# Reading a nanobody interface, substitution by substitution

Our starting design is a 125-residue nanobody set against a Halobacterial output domain-containing protein from Haloarculaceae.

Target: MGETSGGLSEQIVYRVATATNSDVTELPPLHDSIDPNALETTVEGMSGGAISFRYAGHEVTVAQDGTISLEEQPTSSFTAELAP

Starting nanobody: QVQLQESGGGLVQAGGSLRLSCAASGRSIRDLITGWYRQAPGKEREFVATIAYKDITVYADSVKGRFTISRDNAKNTVYLQMNSLKPEDTAVYYCAARERSGSFGSILLENADYWGQGTQVTVSS

The two are predicted to dock like this:
């Protein structure tokens, strides 16, 4: 069941490019943040749960079923409640 | 040879917090993939959390959002901060570790090379 192995890495990069309104070529390589093979092997081998890592200013979370979630990292210097 | 020693277990009321420590000796935790398993009486051992290179983390669904794994390379120690504890978190918690295989191999702790003796966590209602 590896037909989407390379697809997970591409999906992550695409999701971040979309979230930042960027071309995928403007993003850092995913490999600098996590080995794509290790990511794939971990997702395929776990019995539920999720893996989290930083990529391109986001915390990326990948669930066992392949669902990708992005959260912009809160290490920014302000919160939205203070901005009108 | 690597030795792992857990500490920080104990009895706590539901909703409370505990912090487990896993002190490693013999090897730097920088060269290991380290994490936690737990086993409740009559149940199979259950994965809890892993920390790997570049602080990549893996959490089981049952603890995500409540537990945080971290490490201090200078003290050669991995921590599990457990918040919002529930009676179902009652178990013996084991620190486990394995060698990094190849450049970036799997992050899972399957076939861990090293295990601690375990520390009991009991959450009363």
């Amino acid at each position: 069941m590896g037909e989407t192995s390379g697809g997970l890495s591409e999906q992550i990069v695409y999701r971040v490019a979309t979230a930042t309104n960027s071309d995928v070529t403007e993003l850092p390589p995913l490999h600098d943040s996590i080995d794509p093979n290790a990511l794939e092997t971990t997702v395929e081998g776990m019995s539920g749960g999720a893996i989290s890592f930083r990529y391109a200013g986001h915390e990326v979370t990948v669930a066992q079923d392949g669902t990708i979630s992005l959260e912009e990292q809160p290490t920014s210097s302000f919160t939205a409640e203070l901005a009108p | 040879q690597v030795q792992l020693q857990e500490s920080g277990g104990g009895l706590v009321q539901a909703g409370g917090s505990l912090r487990l420590s896993c002190a490693a000796s013999g090897r730097s935790i920088r060269d290991l993939i380290t994490g936690w398993y737990r086993q409740a009486p009559g149940k199979e051992r259950e994965f809890v959390a892993t920390i790997a290179y570049k602080d990549i983390t893996v959490y089981a669904d049952s603890v995500k959002g409540r537990f945080t794994i971290s490490r201090d390379n200078a003290k050669n120690t991995v921590y599990l901060q457990m918040n919002s504890l529930k009676p179902e978190d009652t178990a013996v918690y084991y620190c486990a570790a394995r060698e990094r295989s190849g450049s970036f191999g799997s992050i899972l702790l399957e076939n861990a090379d090293y295990w601690g003796q375990g520390t009991q966590v009991t959450v009363s209602s």

Numbering runs sequentially along each chain, without an antibody scheme. All structures and binding effects here are predicted from computer models, not measured.

The nanobody's CDR2 lies along a target strand, with Thr57 and Tyr59 pairing backbone to backbone with target Ser52 and Ala50. Binder Ile56 rests against target Ile34, Ile51 and Phe53, and binder Val58 against that same Ile51. Binder Lys54 and Asp61 hydrogen-bond to the target backbone at Asp32 and Gly49, while CDR3 touches target Asp35, Thr42 and Gly45. We compare each design with the template, the best design so far.

## Leu109Glu

Does Leu109Glu match, exceed or fall short of the template's binding? It is predicted to exceed it, and becomes the template. Neither side chain at this CDR3 position holds a steady target contact, and binder Phe104 and Leu108 let go of target Asp35 and Gly45, so the contacts do not explain the gain.

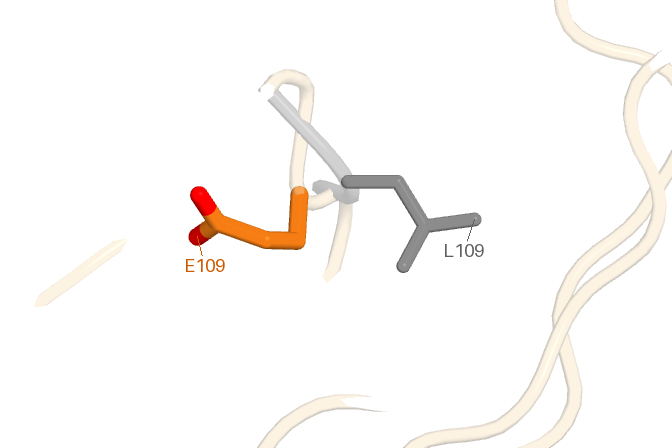
Leu109Glu, with the old side chain gray and the new one orange; target residues, blue in close-ups, are too distant to appear here. Only one of the repeated predictions is pictured each time, with dashes for its possible hydrogen bonds; some don't hold up in repeat predictions, and the text doesn't count them.

## Gly105Tyr

Tighter or looser after Gly105Tyr? Tighter, by prediction, and we carry it forward. This CDR3 glycine only grazes target Ala38 and Thr41. Tyrosine settles against target Ile34, Ala38, Leu39, Thr42 and Ile51, hydrogen-bonds to the Asp35 backbone, and bonds to Thr42 through its own backbone. The ring probably fills a hydrophobic hollow between helix and strand. Beside it, binder Phe104 gains contact with target Thr41 and Gly45, although binder Tyr53 loses a hydrogen bond to target Asp35.

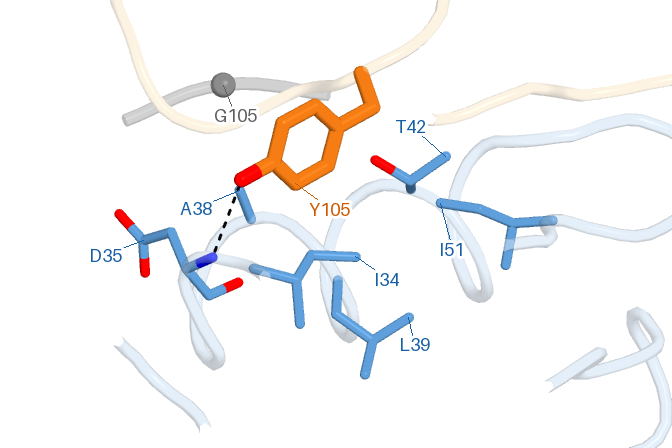
Gly105Tyr among target Ile34, Asp35, Ala38, Leu39, Thr42 and Ile51, with the old binder laid onto the new pose.

## Ser106Leu

What does Ser106Leu do to binding? It leaves predicted binding about level, so the template stands. Where this CDR3 serine brushes target Thr42, leucine leans on both Thr42 and Met46. Binder Phe104 loses target Gly45, however, which may cancel the benefit.

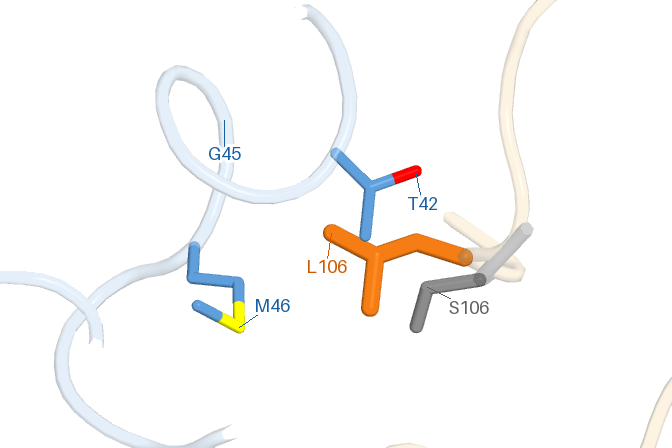
Ser106Leu beside target Thr42, Gly45 and Met46.

## Thr57Lys/Phe104Tyr/Tyr105Gly

Does Thr57Lys/Phe104Tyr/Tyr105Gly favour or disfavour binding? It strongly disfavours modelled binding, and is dropped. The pose shifts. Lys57 keeps the backbone pairing and adds a salt bridge to target Glu59, while residue 104 moves to target Asp35 and Ala38. Gly105 gives up the tyrosine's whole network, a likely cause, though three simultaneous changes leave the blame uncertain.

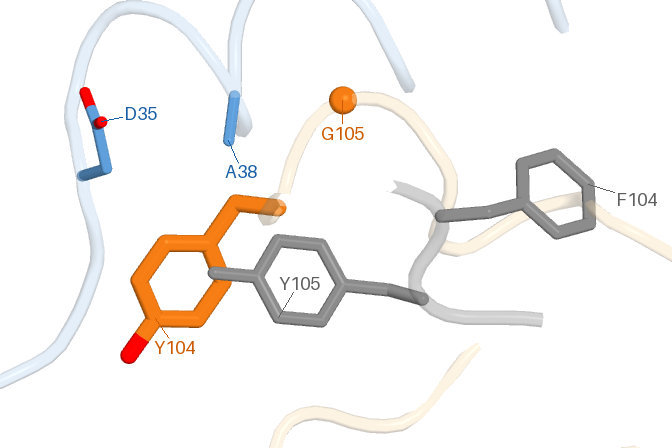
Tyr105Gly and Phe104Tyr near target Asp35 and Ala38, with the old binder laid onto the new pose.

## Ser103Ile/Phe104Tyr/Tyr105Arg

True or false: Ser103Ile/Phe104Tyr/Tyr105Arg costs binding? True, the predicted loss is large, and we keep the template. There, Ser103 touches target Ala38, and all three CDR3 residues lie against the same helix. The new design cannot be placed reliably, so we have no new contacts to read.

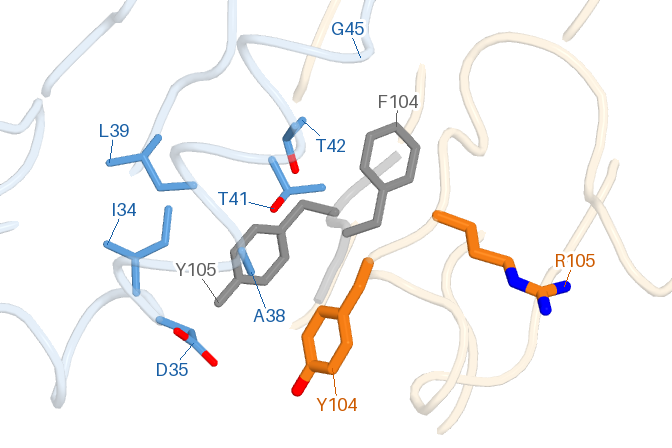
Phe104Tyr and Tyr105Arg laid onto the earlier pose, near target Ile34, Ala38, Leu39 and Thr42.

## Lys54Ser/Ile56Asn/Ser103Phe

With Lys54Ser/Ile56Asn/Ser103Phe, would the nanobody hold on more firmly? No, it is expected to hold far less firmly, and the template stays. No dependable pose emerges. Serine may be too short for Lys54's bond to target Asp32, polar asparagine may suit Ile56's greasy patch poorly, and phenylalanine may crowd target Ala38. We cannot separate these effects.

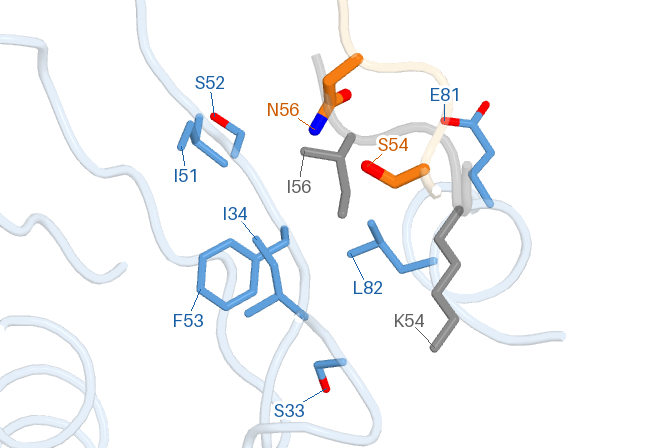
Ile56Asn and Lys54Ser with target residues including Ser33, Ile34, Ile51 and Phe53.

## Tyr105Ser

Does Tyr105Ser retain the template's binding, exceed it or fall short? It falls far short in the prediction and is set aside. Its placement is uncertain, but this substitution isolates the tyrosine. Serine still offers a hydroxyl, so the ring's bulk and reach seem to be what this site needs.

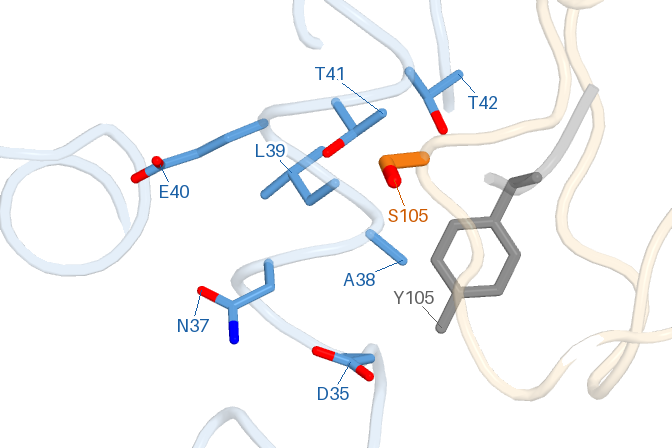
Tyr105Ser laid onto the earlier pose, near target Asp35, Ala38, Leu39 and Thr42.

## Phe104Ser

Is binding tighter or looser after Phe104Ser? Neither, really, as computed, and the template is unchanged. Phenylalanine covers target Thr41, Thr42 and Gly45, whereas serine hydrogen-bonds to Thr42. On this partly polar helix face, a hydrogen bond can apparently stand in for a ring.

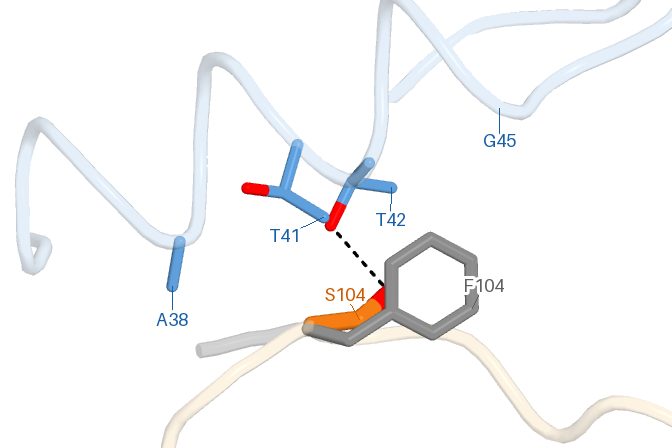
Phe104Ser beside target Ala38, Thr41, Thr42 and Gly45.

## Val58Pro

How does Val58Pro affect binding? It severely impairs predicted binding, so valine stays. Valine touches target Ile51 from between the two strand-pairing residues, while the proline design finds no trustworthy pose. Proline restricts the backbone and lacks an amide hydrogen, so it plausibly distorts this stretch of CDR2.

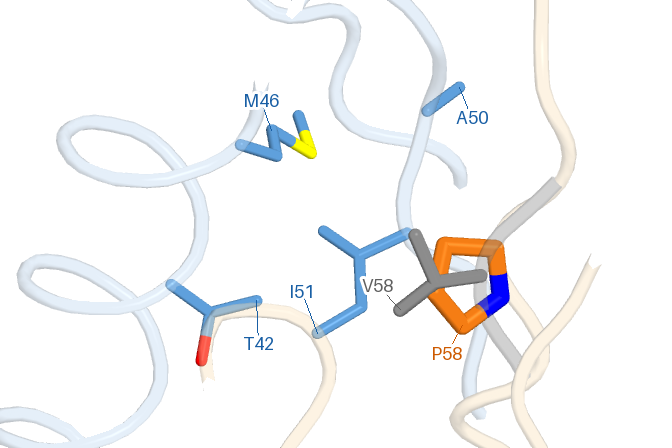
Val58Pro laid onto the earlier pose, near target Thr42, Met46, Ala50 and Ile51.

## Ile56Phe/Ser103Phe/Phe104Ile

Does Ile56Phe/Ser103Phe/Phe104Ile work for or against binding? Heavily against, the model predicts, and it is not kept. Rings might overfill the spaces that Ile56 occupies by target Ile34 and Ile51, and Ser103 by target Ala38. Without a reliable pose, we cannot single out any of the three changes.

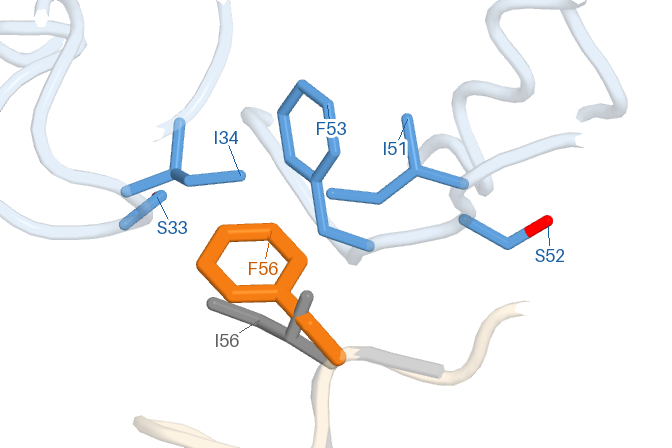
Ile56Phe laid onto the earlier pose, near target Ile34, Ile51 and Phe53.

## Lys54His/Val58Leu/Ser103Phe

True or false: Lys54His/Val58Leu/Ser103Phe gives up some binding? True, predicted binding drops, and the template remains. Leu58 still meets target Ile51, but His54 loses the bond to target Asp32, and Phe103 merely skims target Ala38 and Thr41. Binder Phe104 and Tyr105 also lose some packing against that helix, suggesting that both loops sit less snugly.

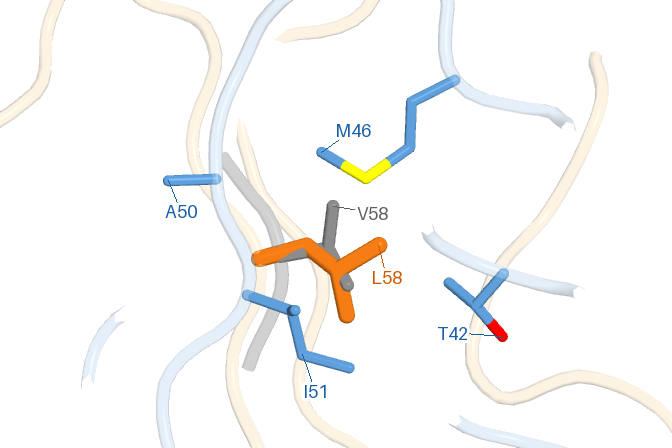
Val58Leu near target Thr42, Met46, Ala50 and Ile51.

## Val58Ile/Phe104Thr/Ser106Leu

Would Val58Ile/Phe104Thr/Ser106Leu give a firmer hold? Yes, the computed hold is firmer, and all three substitutions enter the template. Ile58 keeps valine's contact with target Ile51, Thr104 trades ring packing for a hydrogen bond to target Thr42, and Leu106 spreads over target Thr42, Gly45 and Met46. Binder Lys54 also picks up target Ser33. Since Ser106Leu alone is neutral, leucine may benefit from a smaller neighbour, but the credit belongs to the combination.

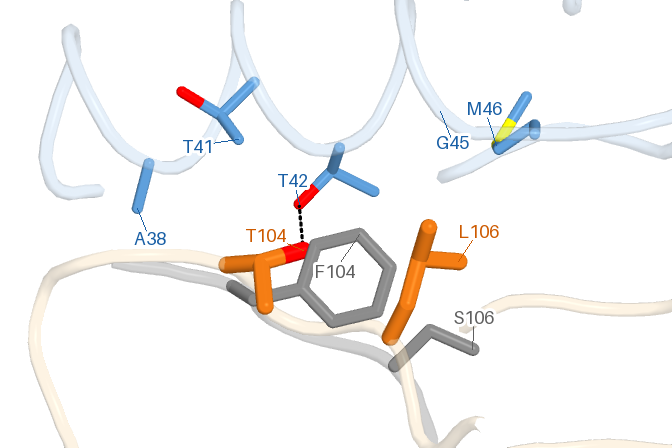
Phe104Thr and Ser106Leu beside target Ala38, Thr41, Thr42, Gly45 and Met46.

## Ile58Phe

Does Ile58Phe equal, surpass or trail the template in binding? It is predicted to trail badly, so isoleucine stays. The ring keeps target Ile51 and adds Met46, Gly49 and Ala50, so contacts alone do not explain the loss. Perhaps its bulk strains the neighbouring strand pairing.

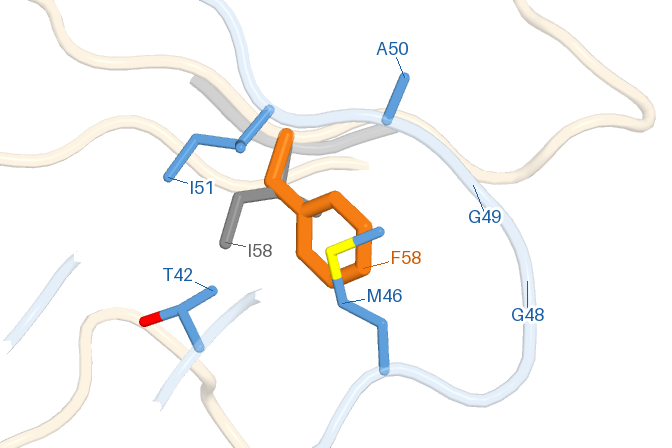
Ile58Phe near target Met46, Gly49, Ala50 and Ile51.

## Ile56Val

Tighter or looser with Ile56Val? Much the same, by prediction, and we keep the template. Valine is a carbon smaller but likewise branched and hydrophobic, and it still reaches target Ile34 and Ile51. Binder Lys54 adds a hydrogen bond to the backbone of target His31, without evident benefit.

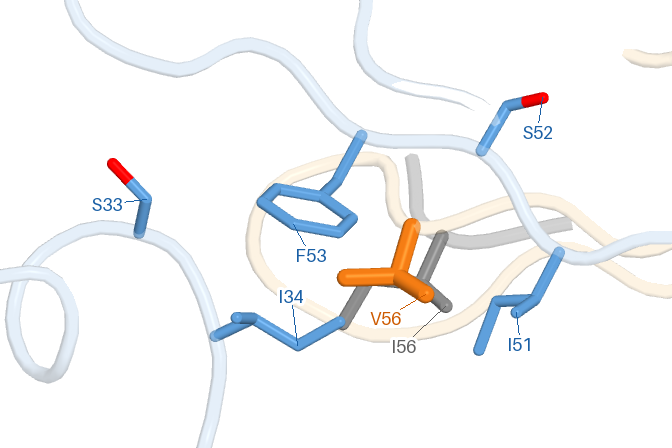
Ile56Val near target Ile34, Ile51 and Phe53.

## Tyr59Leu

What happens to binding with Tyr59Leu? Modelled binding is essentially unchanged, and the template stands. Both residues pair with target Ala50 through the backbone, which probably explains why this exchange of side chains matters little.

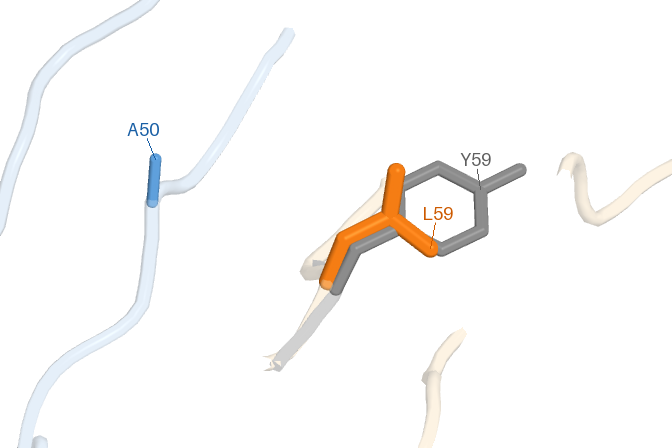
Tyr59Leu beside target Ala50.

## Tyr105Arg

Does Tyr105Arg favour or disfavour binding? It sharply disfavours predicted binding and is discarded. The model cannot settle on a pose. Arginine is large, but its flexible, charged side chain presumably suits the hollow by target Ile34, Leu39 and Ile51 far less well than tyrosine's ring.

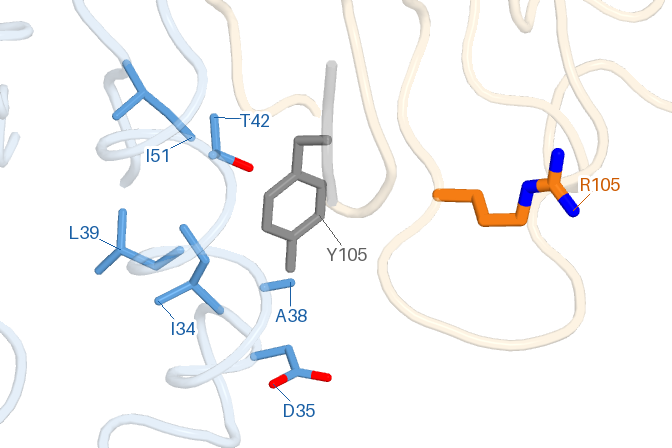
Tyr105Arg laid onto the earlier pose, among target Ile34, Asp35, Ala38, Leu39, Thr42 and Ile51.

## What this target wants

The best design overall carries Val58Ile/Phe104Thr/Gly105Tyr/Ser106Leu/Leu109Glu. It is predicted to bind far better than the start, with a confidently modelled interface.

Final nanobody: QVQLQESGGGLVQAGGSLRLSCAASGRSIRDLITGWYRQAPGKEREFVATIAYKDITIYADSVKGRFTISRDNAKNTVYLQMNSLKPEDTAVYYCAARERSGSTYLILEENADYWGQGTQVTVSS

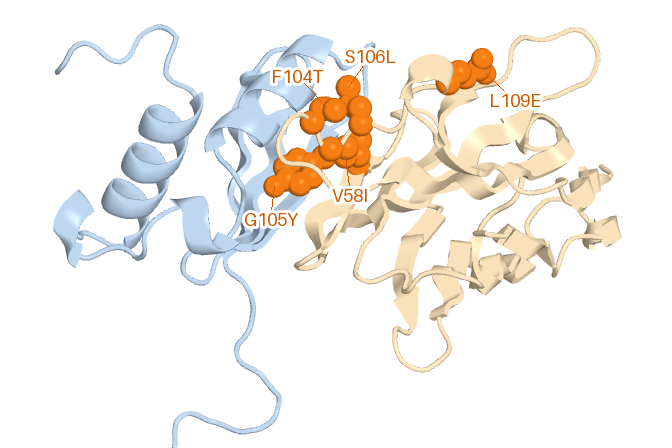
The final complex, with the target pale blue, the binder pale orange and side chains that differ from the start as orange spheres.

In the binder's CDR3, the predictions favour tyrosine at 105, lodged between the target's helix and strand and bonded to its Asp35 backbone. They favour a small hydroxyl-bearing threonine at 104 and a hydrophobic leucine at 106, taken together with isoleucine at 58. They also prefer glutamate to leucine at 109, for reasons the contacts do not reveal.

In CDR2, they favour intact backbone pairing at 57 and 59, with compact branched side chains, isoleucine or valine, at 56 and 58. Binder Lys54 and framework Asp61 supply flanking hydrogen bonds, though neither is tested alone.

The predictions argue against glycine, serine or arginine at 105, and against proline or phenylalanine at 58. Bulky residues at 103 and asparagine or phenylalanine at 56 also deserve caution, though they appear only in combinations.